User: The target is the bacterial tRNA threonylcarbamoyladenosine biosynthesis protein TsaE.

Target sequence: MIVFKQSLKISKEIYKSNSPSQTQKIAAGLAAKIKSGVIALTGSLGAGKTTFTQGFAKGLGITEKVASPTFMLIRQHPIPKLEKNLYHIDLYRLEDPIDIKSLGIEEIINNPENLSLIEWAEKIKDQLPQNTIFVNIKIIAGEKRVIEVESGLV

Starting minibinder: SEVSRRLEAILAESRKTMGALQKLVFAMQGIDPELKEELERYKDRFMEGYFAFKKRVREFEARERAQ

Predicted structure:
């Protein structure tokens, strides 16, 4: 008798943060593990997506300033000691798929050698690669956050 | 309408410019840091104007359809 077992493997990790400093520490820890692919940040306005991005960049050893790109911008940050870049993408103002194409976002996120961190990624969730890592930041109270990290099918 | 068609044509040219500016900013990595920064500031202002203009075009088109 053959038993068919089909299981969906989802890696989900939950972190608690009591401060922006702890959020950055969590992000730096993920930067030690993740060197390519797409990281999709979700959460409400003010949840700490840019704070997370700053910690992630710091964990990669990026020394230049990483700030929220206020006007739906792609920023390219060279990663020290590697011949690659962190692509910081903020989709807050992006509403049309044709603008995504015009800026070359699809080419960036579909290249498996690239490392991309996308704020407001829910706006393009149908275009995200299969192996995208989702990071959701939930506000609990004051500076307290819950950070959920979920890998797609593994 | 003819006006709406021309507004859409301007938006299409603006998108081409946006893409070219983004590619050029990336290409300047490690070549000319001062020019890269200048191009990036210009691109940011251009994109800000593009999205504001597009919003106005969409509002105009919506009013046309309501009449």
């Amino acid at each position: 008798m053959i038993v068919f077992k089909q299981s969906l493997k989802i890696s989900k990790e939950i972190y608690k943060s009591n401060s922006p400093s702890q959020t950055q520490k969590i992000a730096a820890g993920l930067a030690a593990k993740i060197k390519s692919g797409v990281i999709a940040l979700t959460g409400s306005l003010g949840a700490g997506k840019t704070t997370f991005t700053q910690g992630f960049a710091k964990g990669l050893g990026i020394t230049e300033k990483v700030a929220s790109p206020t006007f739906m911008l792609i920023r390219q940050h060279p990663i020290p000691k590697l011949e690659k870049n962190l692509y910081h993408i903020d989709l807050y103002r992006l509403e049309d798929p044709i603008d995504i194409k015009s800026l070359g976002i699809e080419e960036i996120i579909n290249n498996p050698e690239n490392l991309s961190l996308i704020e407001w990624a829910e706006k393009i969730k149908d275009q995200l690669p299969q192996n995208t890592i989702f990071v959701n930041i939930k506000i609990i109270a004051g500076e307290k956050r819950v950070i959920e990290v979920e890998s797609g099918l593994v | 309408s003819e006006v709406s068609r021309r507004l859409e044509a301007i938006l299409a040219e603006s998108r081409k410019t946006m893409g070219a500016l983004q590619k050029l900013v990336f290409a300047m990595q490690g070549i000319d840091p001062e020019l890269k920064e200048e191009l990036e500031r210009y691109k940011d202002r251009f994109m800000e104007g593009y999205f504001a203009f597009k919003k106005r075009v969409r509002e105009f088109e919506a009013r046309e359809r309501a009449q």

Reply: All structures and binding outcomes here are computer predictions, not measurements.

User: The first trial is Arg15Glu. In the binder's first helix, Arg15 rests against the target's Ile98 and Ser102. What happens?

Reply: Computed binding goes down, and the binder can no longer be placed reliably. The new negative charge may be repelled by the target's nearby Asp99. The starting design remains the baseline.

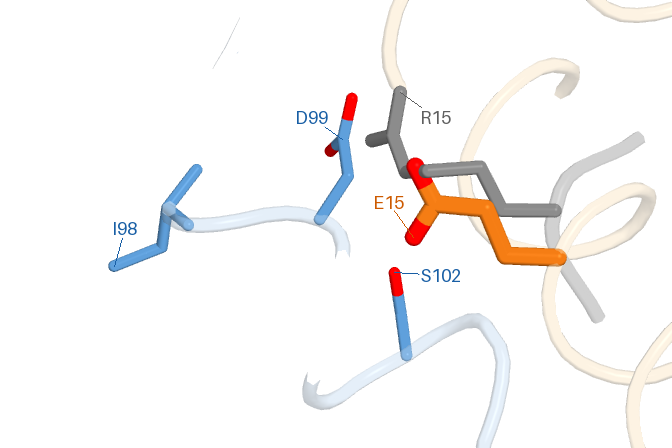
Arg15Glu near the target's Ile98, Asp99 and Ser102, with the old side chain gray, the new one orange and target residues blue. In every panel, a dashed line is a polar contact in that particular model; only those that persist from model to model count as bonds in the text.

User: What about Arg15Ile at the same spot?

Reply: Computed binding is about level, so the baseline stays. Ile15 lies against the target's Asp99, Ser102 and Leu103, while the binder's Met18 loses Leu103. Nonpolar packing can apparently stand in for arginine here.

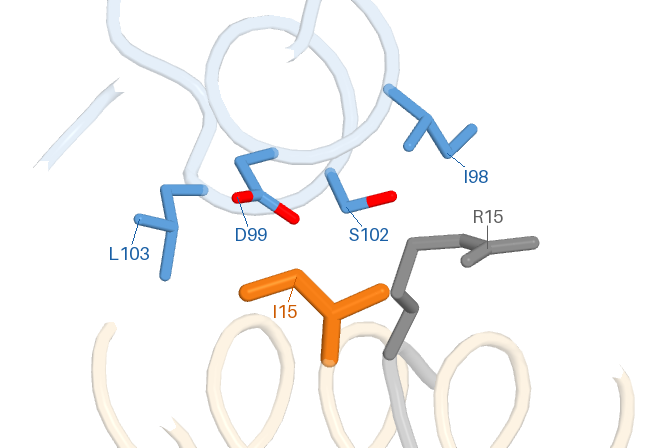
Arg15Ile with the target's Ile98, Asp99, Ser102 and Leu103.

User: Next, Phe26Leu with Lys54Arg. Phe26, in the first helix, contacts the target's Ile74, Gln76, Tyr87 and Ile108. Lys54, in the second, forms salt bridges with its Asp96 and Asp99.

Reply: The pair is predicted to impair binding and is dropped. No dependable bound structure emerges, and this trial cannot separate the two mutations.

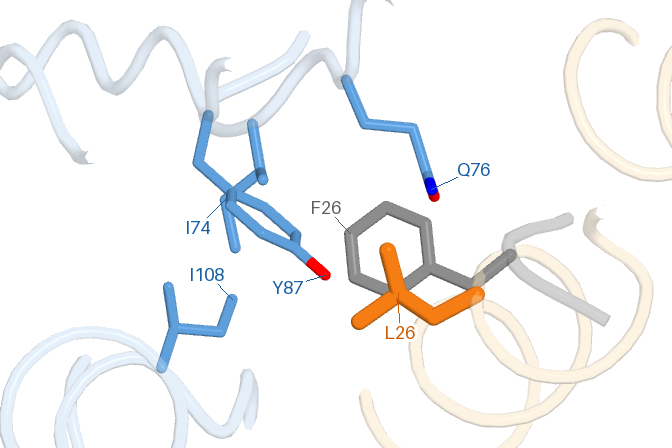
Phe26Leu with the target's Ile74, Gln76, Tyr87 and Ile108.

User: How does Phe51Trp fare? In the second helix, Phe51 touches the target's Leu94.

Reply: Computed binding goes up, making this the baseline. Trp51 contacts the target's Phe71, Leu73 and Asp99 and hydrogen-bonds to the Phe71 backbone. The indole probably helps by covering more surface and supplying an NH donor that phenylalanine lacks.

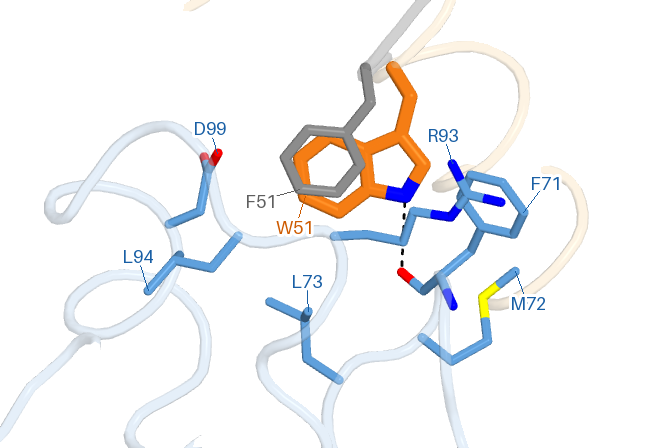
Phe51Trp among the target's Phe71, Met72, Leu73, Arg93, Leu94 and Asp99.

User: And Arg15Gln with Glu40Asp? Arg15 still meets the target's Ile98 and Ser102, and Glu40, in the second helix, makes a salt bridge with its Arg75.

Reply: This design is inferior by the score and is set aside. Gln15 keeps both contacts and adds a hydrogen bond to the target's Asp99, while Asp40 retains the salt bridge. The binder's Lys36 loses a hydrogen bond to the target's Gln76, but neither mutation can be singled out.

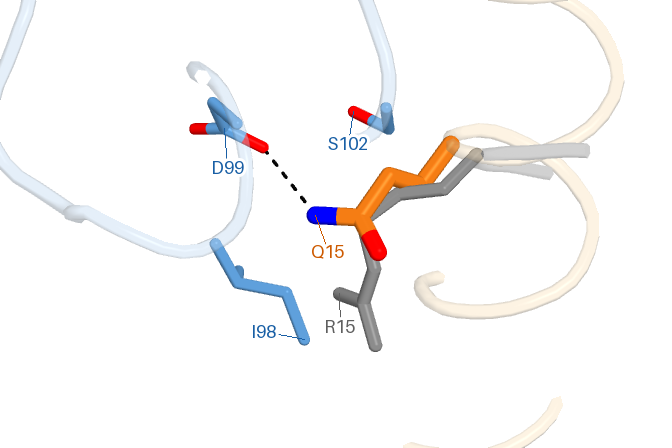
Arg15Gln with the target's Ile98, Asp99 and Ser102.

User: Glu48, in the second helix, leans on the target's Met72. What does Glu48Asp do?

Reply: It is computed to be unfavorable, so Glu48 stays. Asp48 forms a salt bridge with the target's Arg93, but both it and the binder's Met47 lose Met72, and Trp51 loses its backbone hydrogen bond. Those losses plausibly outweigh the new charge pair.

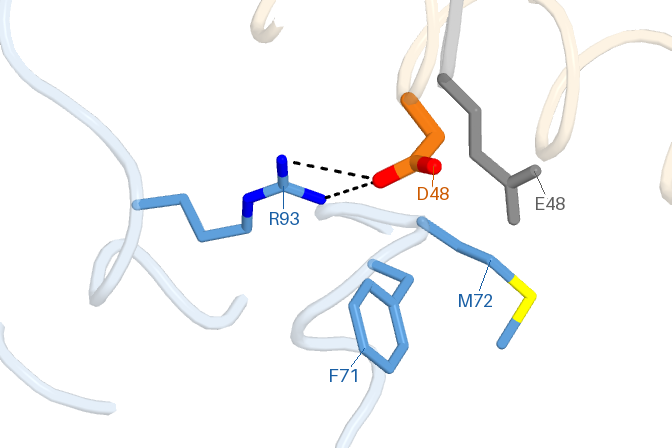
Glu48Asp with the target's Phe71, Met72 and Arg93.

User: What if Arg15Lys replaces the arginine beside the target's Ile98 and Ser102?

Reply: Computed binding goes down, and the baseline holds. Lys15 shifts to the target's Leu103 and Asp99, forming a salt bridge with the latter, while the binder's Gln22 and Met47 stop packing against Leu103. Since isoleucine was tolerated earlier, fit seems to matter more than positive charge.

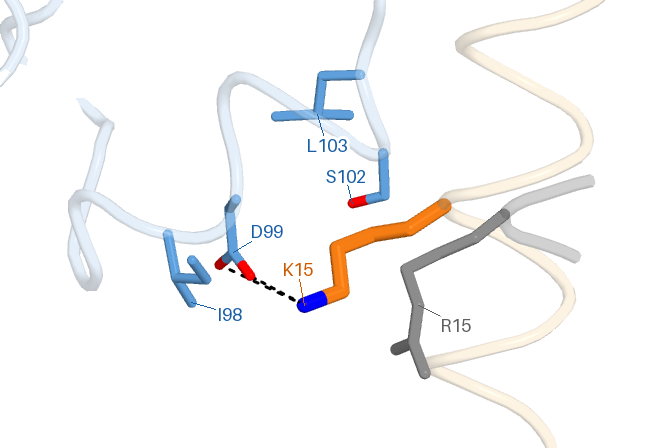
Arg15Lys with the target's Ile98, Asp99, Ser102 and Leu103.

User: Now Trp51Tyr. Trp51 touches the target's Phe71, Leu73 and Asp99 and hydrogen-bonds to the Phe71 backbone.

Reply: Tyrosine is predicted to impair binding, so tryptophan stays. Tyr51 contacts the target's Met72 and hydrogen-bonds to Asp99, but gives up Phe71 and Leu73. A single ring apparently cannot reproduce the indole's fit against that loop.

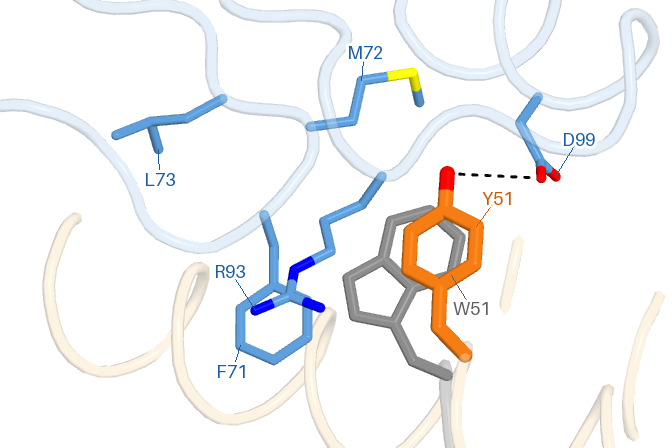
Trp51Tyr with the target's Phe71, Met72, Leu73, Arg93 and Asp99.

User: Val25, in the first helix, only grazes the target's Gln76. How about Val25Ile?

Reply: By the score it is superior, and it becomes the baseline. Ile25 has no lasting target contact, so the effect is probably indirect. The binder's Glu40 and Lys43 now reach the target's Met72, and Lys43 no longer sits close to the like-charged Arg75, though the binder's Asp44 loses its salt bridge to that arginine.

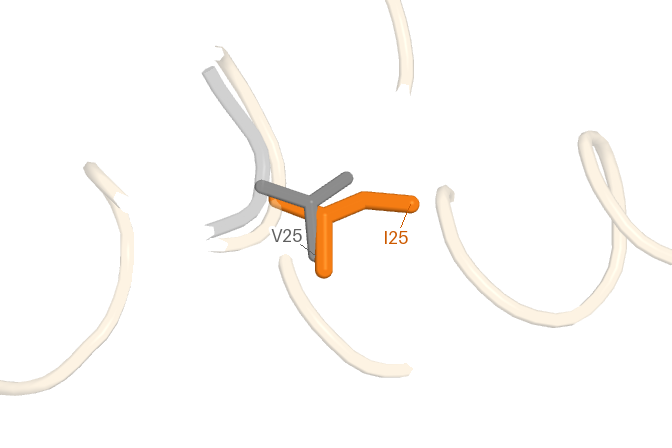
Val25Ile, with no target residue close enough to be drawn.

User: Consider Glu34Arg with Lys43Leu, both in the second helix. Glu34 makes no consistent target contact, and Lys43 lies against the target's Met72.

Reply: Together they are computed to be favorable, and both join the baseline. Arg34 also stays off the target, while Leu43 keeps the Met72 contact and the binder's Asp44 gains a hydrogen bond to the Met72 backbone. Leucine is a natural partner for methionine, but the gain cannot be assigned to either mutation alone.

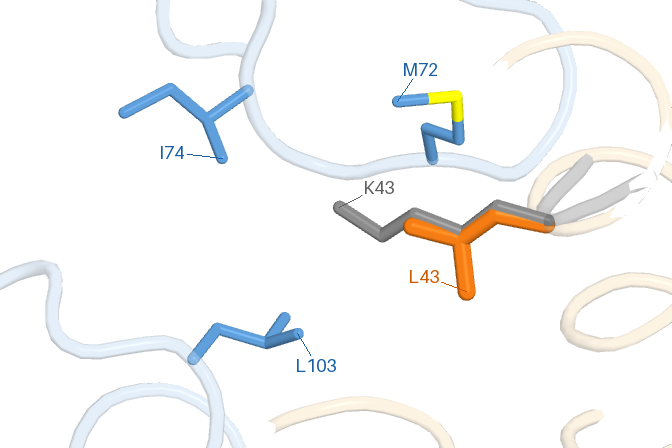
Lys43Leu with the target's Met72, Ile74 and Leu103.

User: What comes of Phe26Gln? The ring still sits against the target's Ile74, Gln76, Tyr87 and Ile108.

Reply: Computed binding goes down sharply, and the mutation is discarded. Gln26 keeps the target's Gln76 and Tyr87 but loses both isoleucines. A polar amide is probably a poor match for this largely hydrophobic patch.

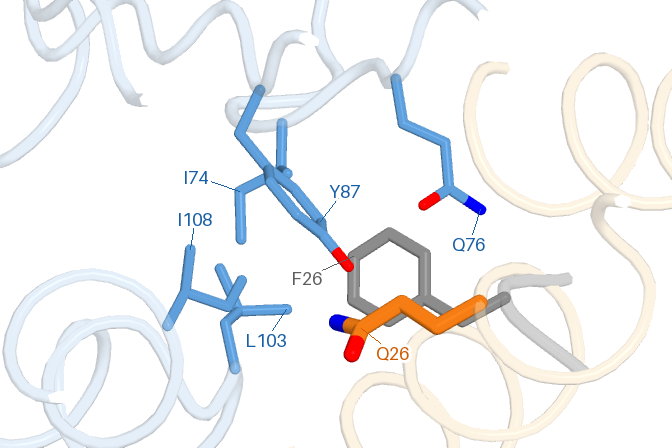
Phe26Gln with the target's Ile74, Gln76, Tyr87, Leu103 and Ile108.

User: And Phe26Leu on its own, against those same four target residues?

Reply: It is inferior by the score, though less severely than glutamine, so Phe26 remains. Leu26 holds the target's Gln76, Tyr87 and Ile108 but misses Ile74. It seems to have the nonpolar character the patch needs, without the ring's reach.

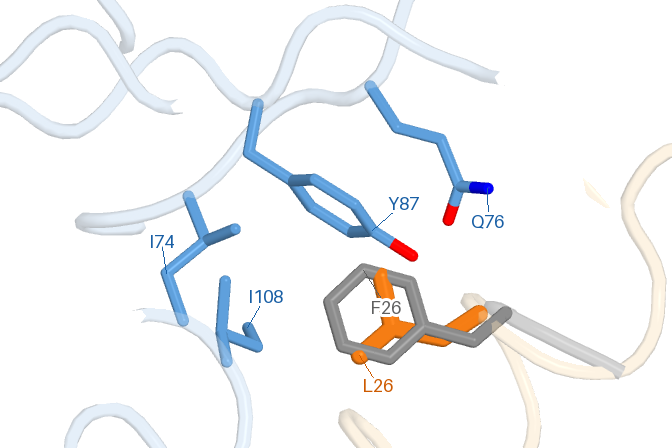
Phe26Leu with the target's Ile74, Gln76, Tyr87 and Ile108.

User: Lys54Gln changes the lysine that forms salt bridges with the target's Asp96 and Asp99. What is the result?

Reply: It is predicted to improve binding and is carried forward as the baseline. Gln54 hydrogen-bonds to the target's Asp99, and the binder's Met47 regains Leu103 as Gln22 loses it. The contacts don't clearly explain the gain, though a neutral amide may be cheaper than a charged amine to pull out of water.

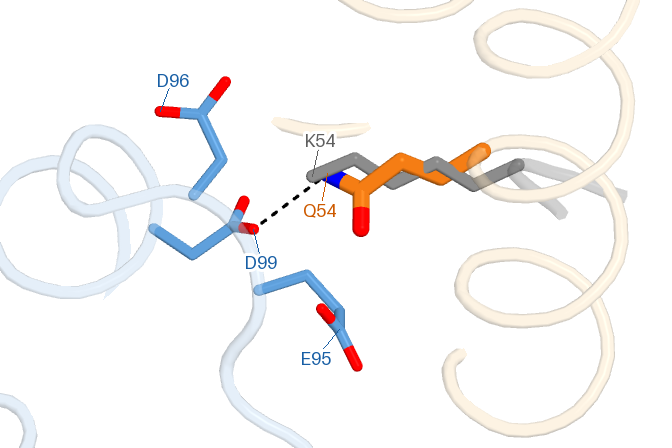
Lys54Gln with the target's Glu95, Asp96 and Asp99.

User: Take Met18Leu with Trp51Leu. Met18, in the first helix, touches the target's Leu103. Trp51 contacts its Phe71, Leu73, Arg93 and Asp99 and hydrogen-bonds to the Phe71 backbone.

Reply: The pair is computed to be strongly unfavorable, leaving the baseline as it is. Leu18 only brushes the target's Leu103, and Leu51 retains just Arg93. The binder's Phe26 and Gln29 lose contacts too. Removing the indole is a likely contributor, given the tyrosine result, but Leu18 may share the cost.

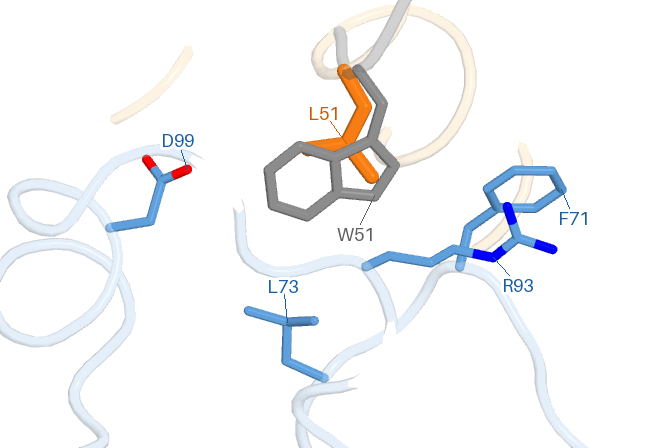
Trp51Leu with the target's Phe71, Leu73, Arg93 and Asp99.

User: Glu48 now rests on the target's Phe71. What does Glu48Phe do?

Reply: Computed binding goes down, so glutamate is kept. Phe48 also contacts the target's Phe71, but the binder's Asp44 loses a hydrogen bond to the target's Thr70. As with aspartate, changing this side chain seems to disturb how neighboring residues meet the loop.

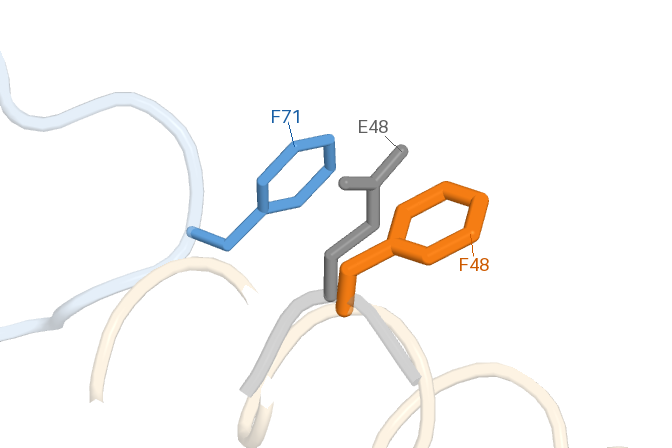
Glu48Phe with the target's Phe71.

User: How does Phe26Met compare with the ring that contacts the target's Ile74, Gln76, Tyr87 and Ile108?

Reply: Methionine is predicted to impair binding and is not adopted. Like leucine, it reaches the target's Gln76, Tyr87 and Ile108 but not Ile74. Each substitution tested alone here loses that contact, suggesting that the broad ring is needed to span the patch.

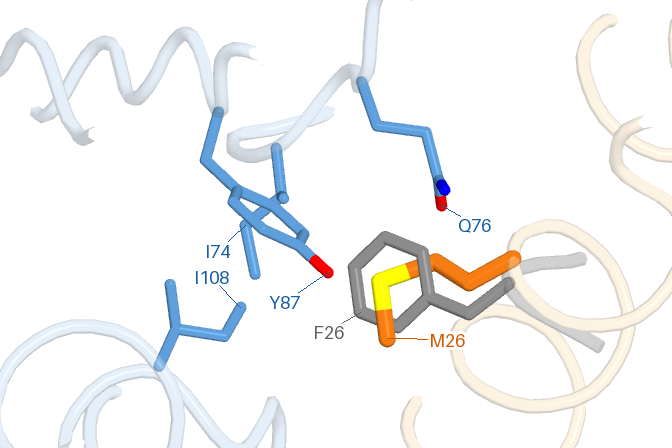
Phe26Met with the target's Ile74, Gln76, Tyr87 and Ile108.

User: Which design is best overall?

Reply: The one carrying Val25Ile, Glu34Arg, Lys43Leu, Phe51Trp and Lys54Gln. It is far superior to the start by the score, and its interface is modelled with confidence.

Final sequence: SEVSRRLEAILAESRKTMGALQKLIFAMQGIDPRLKEELERYLDRFMEGYWAFQKRVREFEARERAQ

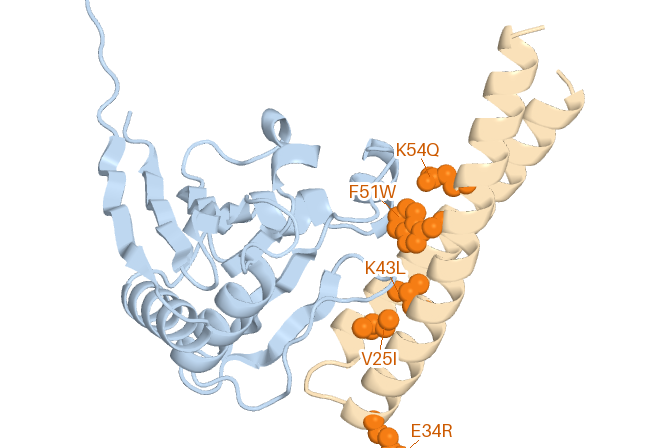
The whole final complex, with the target pale blue, the binder pale orange and side chains that differ from the start as orange spheres.

User: What does this target want from a binder?

Reply: The predictions favor two aromatic anchors. The binder's Phe26 spans the target's Ile74, Gln76, Tyr87 and Ile108, while Trp51 covers its Phe71, Leu73, Arg93 and Asp99 and hydrogen-bonds to the Phe71 backbone.

Around them, the binder's Leu43, Asp44, Met47 and Glu48 hold the target's loop from Thr70 to Met72 through packing and hydrogen bonds. The binder's Glu40 and Arg58 pair with the target's Arg75 and Asp96, respectively, and its Tyr50 and Gln54 hydrogen-bond to Asp99. Neutral glutamine is preferred to lysine at binder position 54, and isoleucine to valine at 25, while arginine or isoleucine suits 15.

The predictions argue against smaller or polar replacements for either anchor, glutamate or lysine at 15, and aspartate or phenylalanine at 48. They also caution against trading existing packing and backbone hydrogen bonds for a new salt bridge.